Target, a bacterial DUF1499 domain-containing protein: MGLLDKFQTHVQTDDSHKNEALRTRYVAASPTAVLTWLSEQIQLAGQTVRRVDADRGEVAFTGDGWDALATVVQVDGGRTAVDFTLNREQMLGPDLGQIVNIYYEALQSKFPLRAIGNQSVER

Starting nanobody (VHH): QLQLVESGGGLVQAGGSMRLSCAASGSIANDLMGWHRQAPGKQRELVAAIRFGVAGYDDSVKGRFTISRDNTKNTVYLQMNSLKVEDTAVYYCARIDLSNYGIDIYWGQGTQVTVSS

Here is the predicted structure of the unmutated complex.
Amino acid sequence: MGLLDKFQTHVQTDDSHKNEALRTRYVAASPTAVLTWLSEQIQLAGQTVRRVDADRGEVAFTGDGWDALATVVQVDGGRTAVDFTLNREQMLGPDLGQIVNIYYEALQSKFPLRAIGNQSVER
Amino acid sequence: QLQLVESGGGLVQAGGSMRLSCAASGSIANDLMGWHRQAPGKQRELVAAIRFGVAGYDDSVKGRFTISRDNTKNTVYLQMNSLKVEDTAVYYCARIDLSNYGIDIYWGQGTQVTVSS
């Protein structure tokens, strides 16, 4: 986590992100269970839930100087994909990638992890 | 093809001051510009960066170094005060292109700074 990370104003997770910490996590839990849990974690972290949309699998939330969207999508009968997009307007600010990593570590602690991006982690 | 040319390096006693300049061959007004340094046997490290009017610093230089820019001259500066022997390095000006998917850095040729005790 260096000085340059504090200039990064946009972070988006996906299956093929070069940084493994920012690759999509797939967990063995329903979208509803993940959305409910995530909304609680955001509030416990002292951040603000702006909108929860269960039909779209979305949680919009904000922290100090940044905005986030989490998406939670069932991809098959055993896996739910969890992704984040974070933005801030200020050129210098918190490490957005580290914020994602905190949520992904908590997610993996709560629910069985099935894959990181394109790589399965449970047989 | 952007060219970056550093100047202003040399020998200075510990506690002294020095100002580096980086002249760009074209506009850098919208760019994230930085100063990196590389001490012998060490990896190149970013010590200061600026985009528009917002500057950030590595903890090792905070309060001693100031990055600034003059867009009318396409020039970036590094004012170095209270210099220490450990500041001895080759200093590189850089344009830094950040994206979600990677970092591309366009380097200058470097200027040597030597701080003597």

The site centred on the target's N-terminal helix (Leu3, Leu4, Phe7), the following strand and loops (Gln8 to His17), and Met91 and Leu92. The binder covered the hydrophobic part with its CDRs and framework Leu46, while CDR3 also hydrogen-bonded to the polar stretch. Numbering is sequential along each chain rather than by an antibody scheme. All structures and outcomes here were predicted computationally, and none was tested experimentally.

## Design 1

With p.Gly56Ala/p.Gly102Asp/p.Ile103Val, computed binding went up. Ala56 placed a methyl against target Phe7 and Leu92, Asp102 gained a salt bridge to target Lys18, and Val103 kept the contact with target Leu4. Binder Tyr101 also replaced Ser99 in hydrogen-bonding to target Gln8. Any of these could have helped. This became the template, the best design so far and the basis for further substitutions.

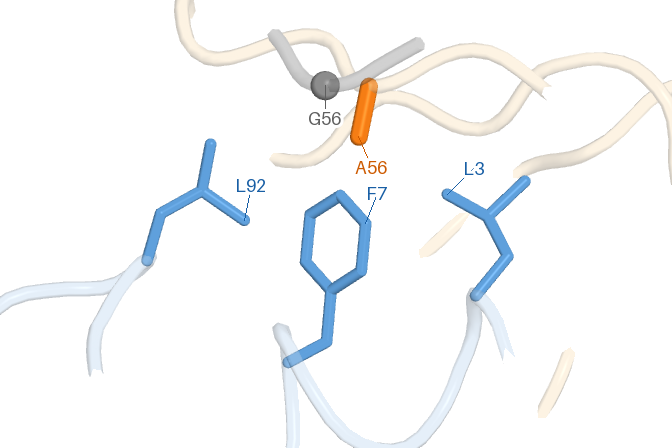
p.Gly56Ala, with the old residue gray, the new one orange, and target Leu3, Phe7 and Leu92 blue. Only one of the repeated predictions is pictured each time, with dashes for its possible hydrogen bonds; the text follows the consensus of the predictions, so the two can differ.

## Design 2

p.Tyr101His/p.Asp102Gly/p.Ile105Thr came out behind the template in the prediction. Tyr101 had contacted target Asp5, Gln8, Val11 and Leu22 and hydrogen-bonded to Asp95, Leu96 and Gly97. Histidine only grazed the target, Gly102 lost the salt bridge, and position 105 made no lasting contact either way.

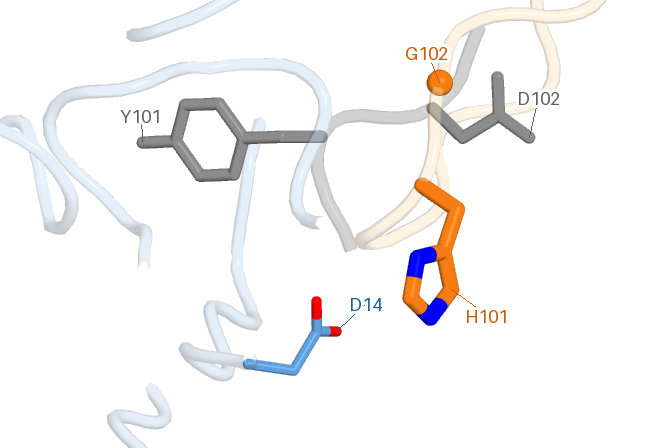
p.Tyr101His/p.Asp102Gly near target Asp14, with the old binder overlaid on the new pose.

## Design 3

p.Ala29Ile/p.Val54Asn/p.Tyr101Asn was a much poorer predicted binder. Asn101 touched target His17 and Leu22 but lacked the tyrosine's hydrogen bonds. Asn54 put a polar amide against target Met91 and Leu92, probably a poor match, while position 29 stayed off the interface.

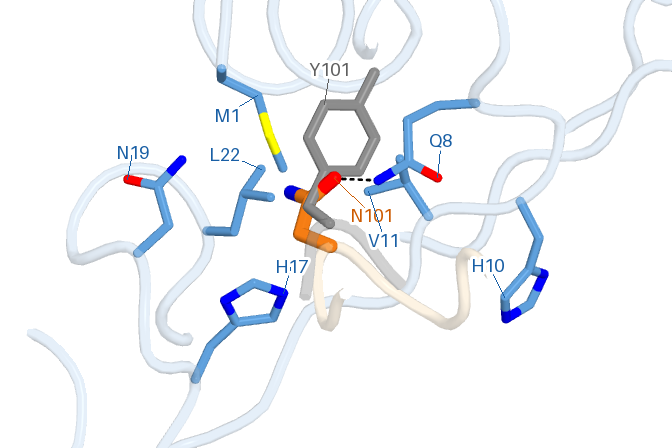
p.Tyr101Asn among target Gln8, Val11, His17 and Leu22.

## Design 4

Computed binding fell sharply with p.Ala29Pro/p.Val54Lys/p.Asn100Gly, and the binder could not be placed reliably. In the template, Asn100 lay along target His10 to Gln12 and hydrogen-bonded to the Gln12 backbone. Glycine would remove that amide, and Lys54 would bring charge to a hydrophobic patch.

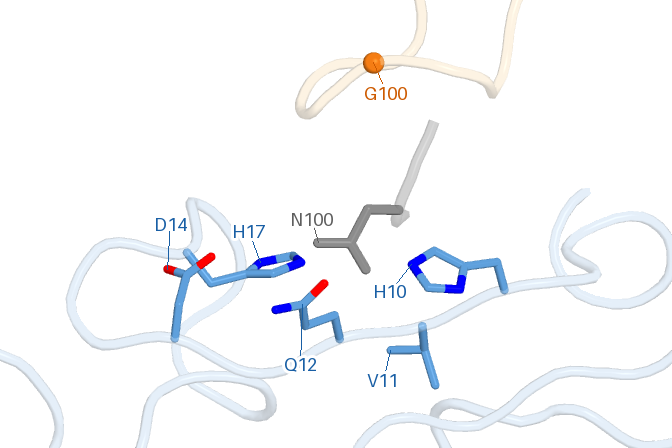
p.Asn100Gly overlaid on the template pose, by target His10, Val11 and Gln12.

## Design 5

p.Tyr101Asp/p.Asp102Gly/p.Val103Ile was predicted to destabilize the complex. Asp101 contacted only target Lys18, so the tyrosine's network was lost along with the Asp102 salt bridge. Ile103 still met target Leu4, making it a less likely cause.

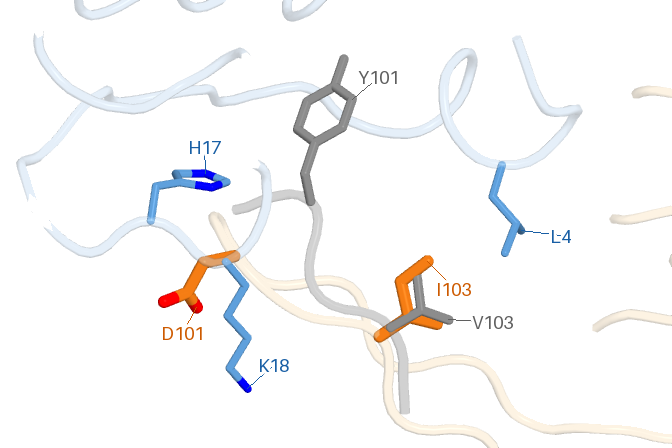
p.Tyr101Asp/p.Val103Ile near target Leu4, His17 and Lys18, with the old binder overlaid on the new pose.

## Design 6

p.Arg51Met/p.Ala55Ile/p.Asn100Ser landed far behind in the prediction, with no dependable binding mode. Serine may be too short to reproduce the hold of Asn100 on the target strand, though replacing Arg51, which lay against target Phe7 and Met91, could also have mattered.

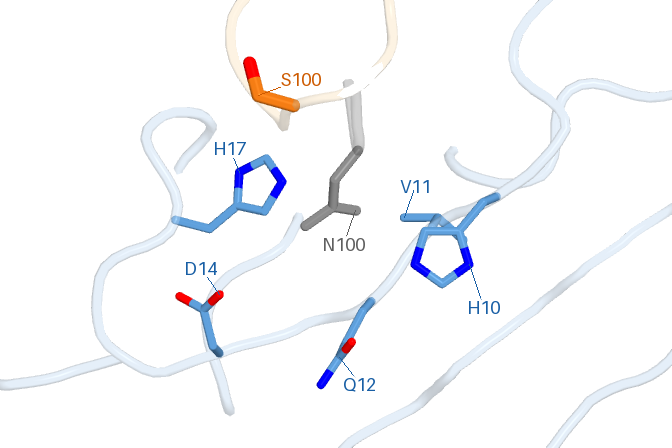
p.Asn100Ser overlaid on the template pose, beside target His10, Gln12 and His17.

## Design 7

p.Leu32Trp/p.Ala49Val/p.Asn100Tyr sent computed binding steeply down and left the complex uncertain. Every side chain grew, so crowding was plausible, both around target Phe7, which binder Leu32 and Ala49 had touched, and along the target strand.

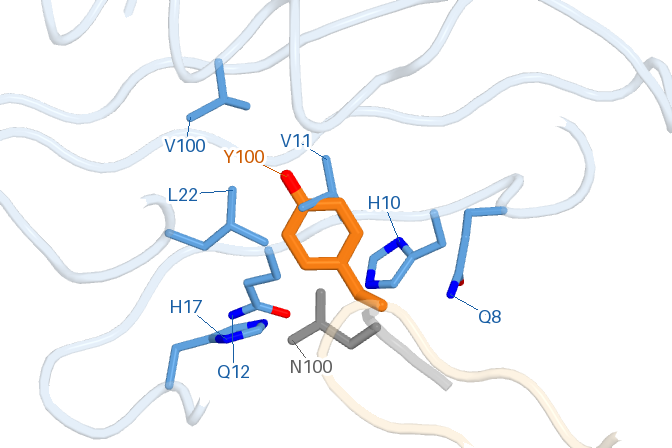
p.Asn100Tyr overlaid on the template pose, near target Gln8, His10 and Gln12.

## Design 8

p.Phe52Tyr/p.Tyr101Gly/p.Asp102Glu gave a poorer predicted binder. Tyr52 stayed on target Met91, but Gly101 merely skimmed the surface the ring had covered. Glu102 touched target His17 and Lys18 without the salt bridge, so keeping the charge did not keep the interaction.

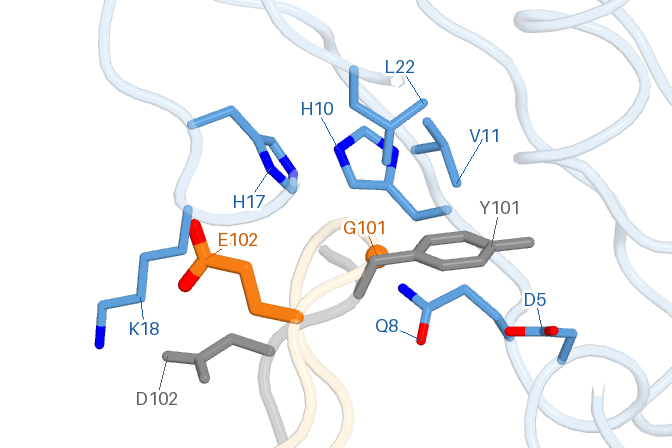
p.Tyr101Gly/p.Asp102Glu with target Gln8, His17, Lys18 and Leu22.

## Design 9

p.Val54Asn/p.Asn100Gly/p.Tyr101Gly was predicted to destabilize the complex severely. No trustworthy arrangement emerged. The adjacent glycines removed two well-connected side chains and probably made CDR3 more flexible.

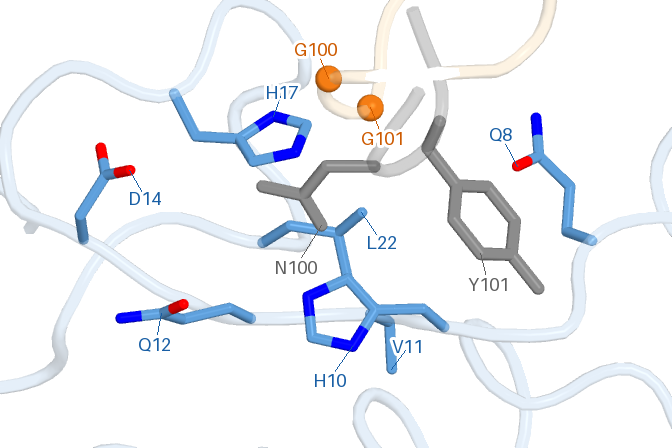
p.Asn100Gly/p.Tyr101Gly overlaid on the template pose, by target Gln8, Gln12 and Leu22.

## Design 10

For p.Leu32Phe/p.Val54Ile/p.Asn100Asp, computed binding dropped a long way, and the new contacts could not be assigned. Aspartate resembles asparagine in shape but lacks its hydrogen-bond donor, which the target Gln12 backbone may need. The two larger hydrophobic residues were not tested separately.

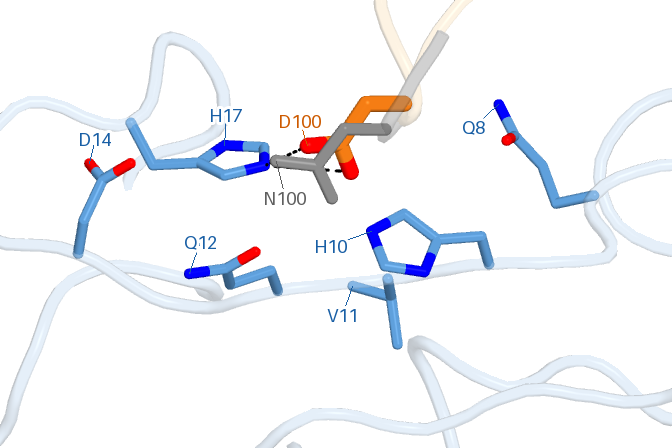
p.Asn100Asp near target His10, Gln12 and Asp14.

## Design 11

The prediction put p.Ala49Leu/p.Tyr57Pro/p.Tyr101Ala far behind, without a reliable structure. Beyond the loss of the Tyr101 ring, Leu49 might have crowded target Phe7, and Pro57 might have distorted the binder's backbone.

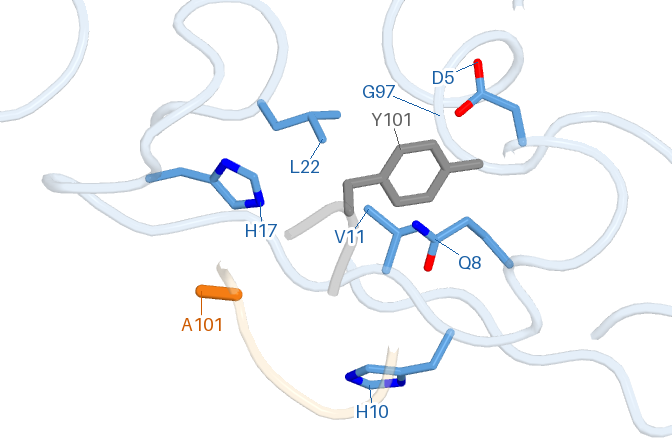
p.Tyr101Ala overlaid on the template pose, among target Asp5, Gln8 and Leu22.

## Design 12

p.Leu32Val/p.Ala55Asp/p.Tyr101Trp was a far poorer predicted binder, and its placement was unclear. Tryptophan is aromatic but bulkier than tyrosine and has no hydroxyl. Shortening Leu32 beside target Phe7 or adding charge near target Leu92 could equally have hurt.

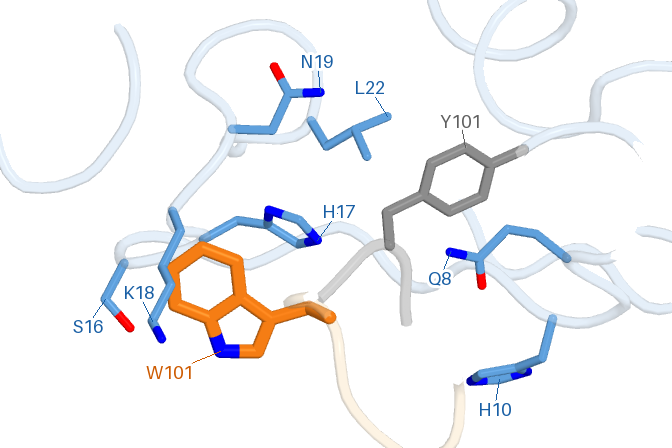
p.Tyr101Trp overlaid on the template pose, near target His17, Lys18 and Leu22.

## Design 13

Computed binding went down heavily with p.Val54Lys/p.Tyr101Gly/p.Val103Thr. The modelled complex was too uncertain to show why. Besides losing the tyrosine, the design put polar groups where valines had met target Met91, Leu92 and Leu4.

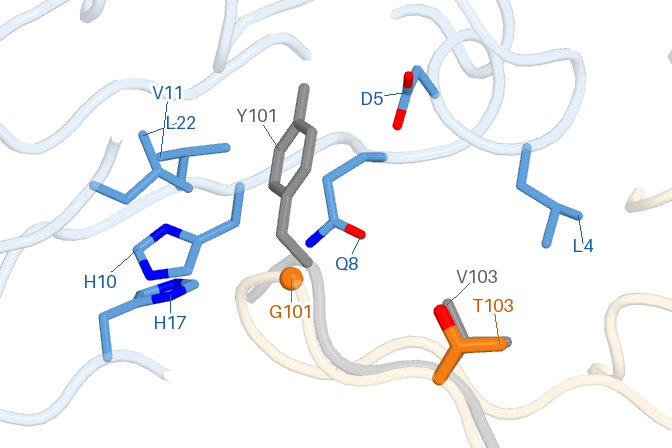
p.Tyr101Gly/p.Val103Thr with target Leu4, Asp5, Gln8 and Leu22.

## Design 14

p.Arg51Lys/p.Phe52His/p.Asn100Glu was predicted to destabilize the complex greatly. Lys51 and His52 retained their predecessors' partners, and Glu100 hydrogen-bonded to target His10 and Gln12. However, it lost target Val11 and His17, while binder Tyr101 lost target Asp5 and Gln8. The longer, charged side chain may have displaced the loop.

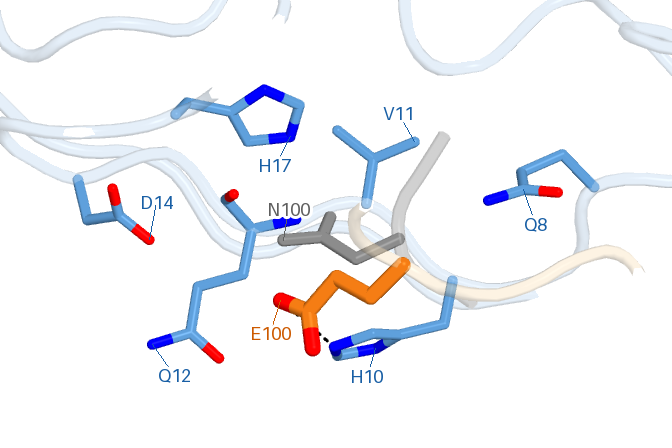
p.Asn100Glu beside target His10, Val11, Gln12 and His17.

## Design 15

p.Ile50Phe/p.Ile96Ala/p.Leu98Ile left computed binding essentially unchanged, and the template was retained. Ala96 still reached target Leu4, Ile98 kept target Phe7 and Gln8, and position 50 remained marginal. These nonpolar replacements appeared to be tolerated together.

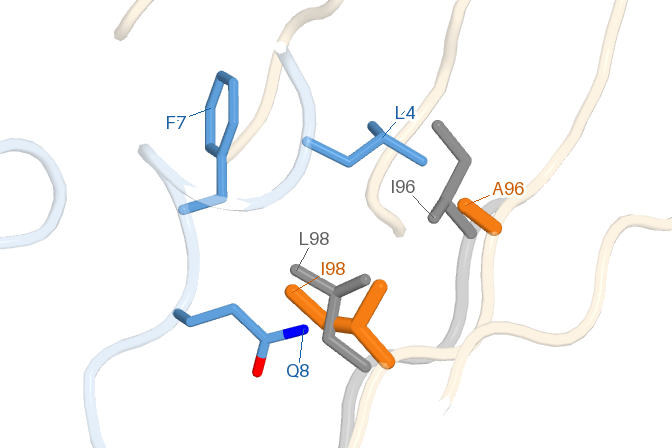
p.Ile96Ala/p.Leu98Ile with target Leu4, Phe7 and Gln8.

## Design 16

p.Ile50Glu/p.Phe52Gly/p.Ser99Asp came out ahead in the prediction and became the template. The contacts did not explain the gain. Glu50 and Asp99 only brushed target Phe7 and Gln8, respectively, Gly52 largely let go of target Met91, and binder Ala56 lost target Leu92.

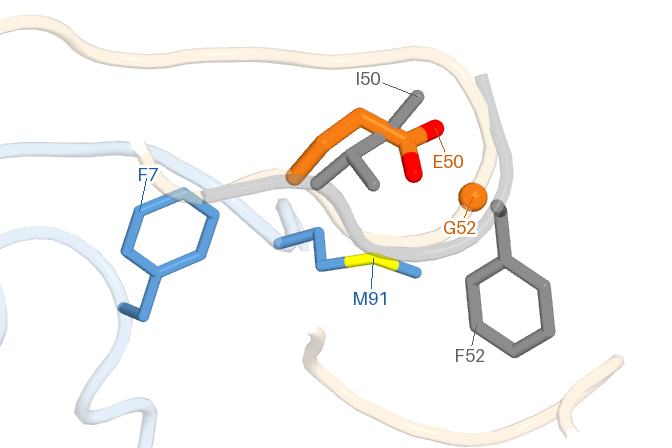
p.Ile50Glu/p.Phe52Gly near target Phe7 and Met91.

## Design 17

Against the new template, p.Gly52Trp/p.Ile96Leu/p.Leu98Phe was a much poorer predicted binder. Trp52 regained target Met91 and Phe98 kept the leucine's partners, but binder Leu96 and Val103 drew away from target Leu4. Binder Tyr101 also lost its hydrogen bonds to target Leu96 and Gly97. The added bulk may have shifted CDR3.

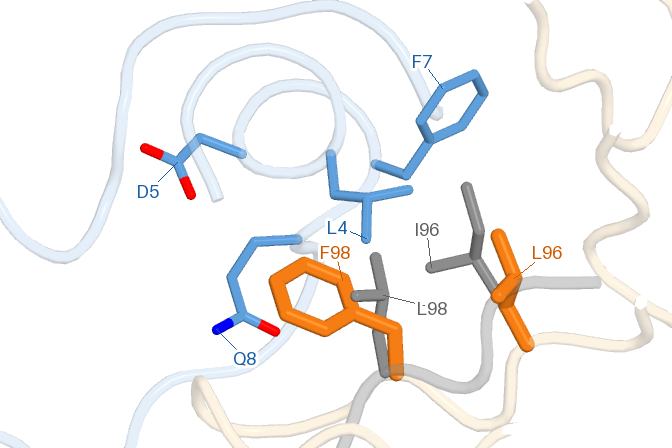
p.Ile96Leu/p.Leu98Phe by target Leu4, Phe7 and Gln8.

## Design 18

p.Met33Ile/p.Val54Phe/p.Ile105Thr was predicted to stabilize the complex and was carried forward. Phe54 kept target Met91 and exchanged Leu92 for Lys6 and Phe7, spanning loop and helix. The binder's Asn100 backbone now bonded to target Gln8 and His10 instead of His17, although Tyr101 lost bonds to target Asp95 and Leu96. With positions 33 and 105 off the interface, the new ring was the likeliest contributor, but it was not tested alone.

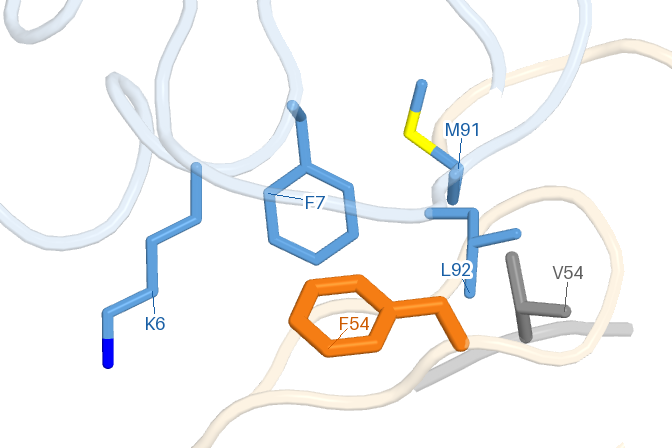
p.Val54Phe with target Lys6, Phe7, Met91 and Leu92.

## Design 19

With p.Ala49Thr/p.Ile96Leu/p.Asn100Tyr, computed binding plunged and no convincing placement remained. Tyrosine probably could not reproduce the fit of Asn100 along the target strand, though the substitutions beside target Phe7 and Leu4 may have added to the loss.

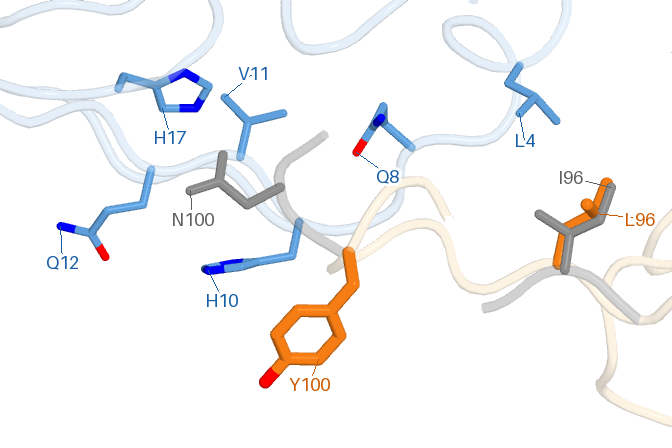
p.Ile96Leu/p.Asn100Tyr overlaid on the template pose, near target Leu4, His10 and Gln12.

## What the predictions favored

Design 18 was the best overall, a far better predicted binder than the start. It combined the substitutions of designs 1, 16 and 18.

Final sequence: QLQLVESGGGLVQAGGSMRLSCAASGSIANDLIGWHRQAPGKQRELVAAERGGFAAYDDSVKGRFTISRDNTKNTVYLQMNSLKVEDTAVYYCARIDLDNYDVDTYWGQGTQVTVSS

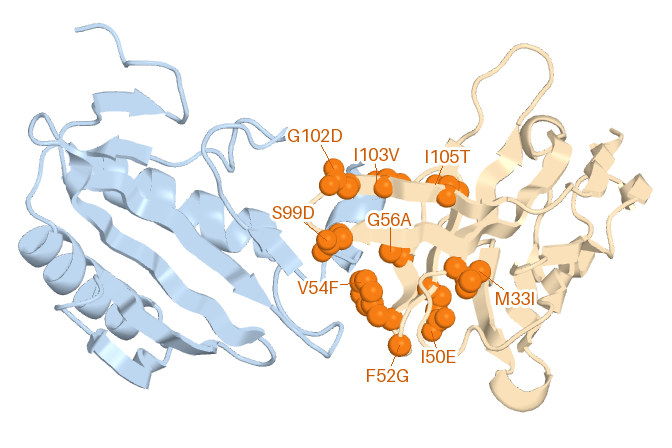
The final complex, with the target pale blue, the binder pale orange and side chains that differ from the start as orange spheres.

The predictions favored a nonpolar surface over target Leu3, Leu4 and Phe7, built from small or medium aliphatic side chains: binder Leu32, Leu46, Ala49, Ala56, Ile96, Leu98 and Val103. Binder Arg51 and an aromatic Phe54 linked target Phe7 to Met91, whereas position 52 did not need a ring.

On the polar side, they favored the small neutral amide of Asn100 against the target strand, Tyr101 spread across target Asp5, Gln8 and the loop from His17 to Leu22, and a short acid, Asp102, paired with target Lys18. Every design replacing Asn100 or Tyr101 fell behind, though always with other substitutions alongside. With the same caveat, the predictions argued against polar or charged residues at binder position 54 and against extra bulk at 32, 49 or 98.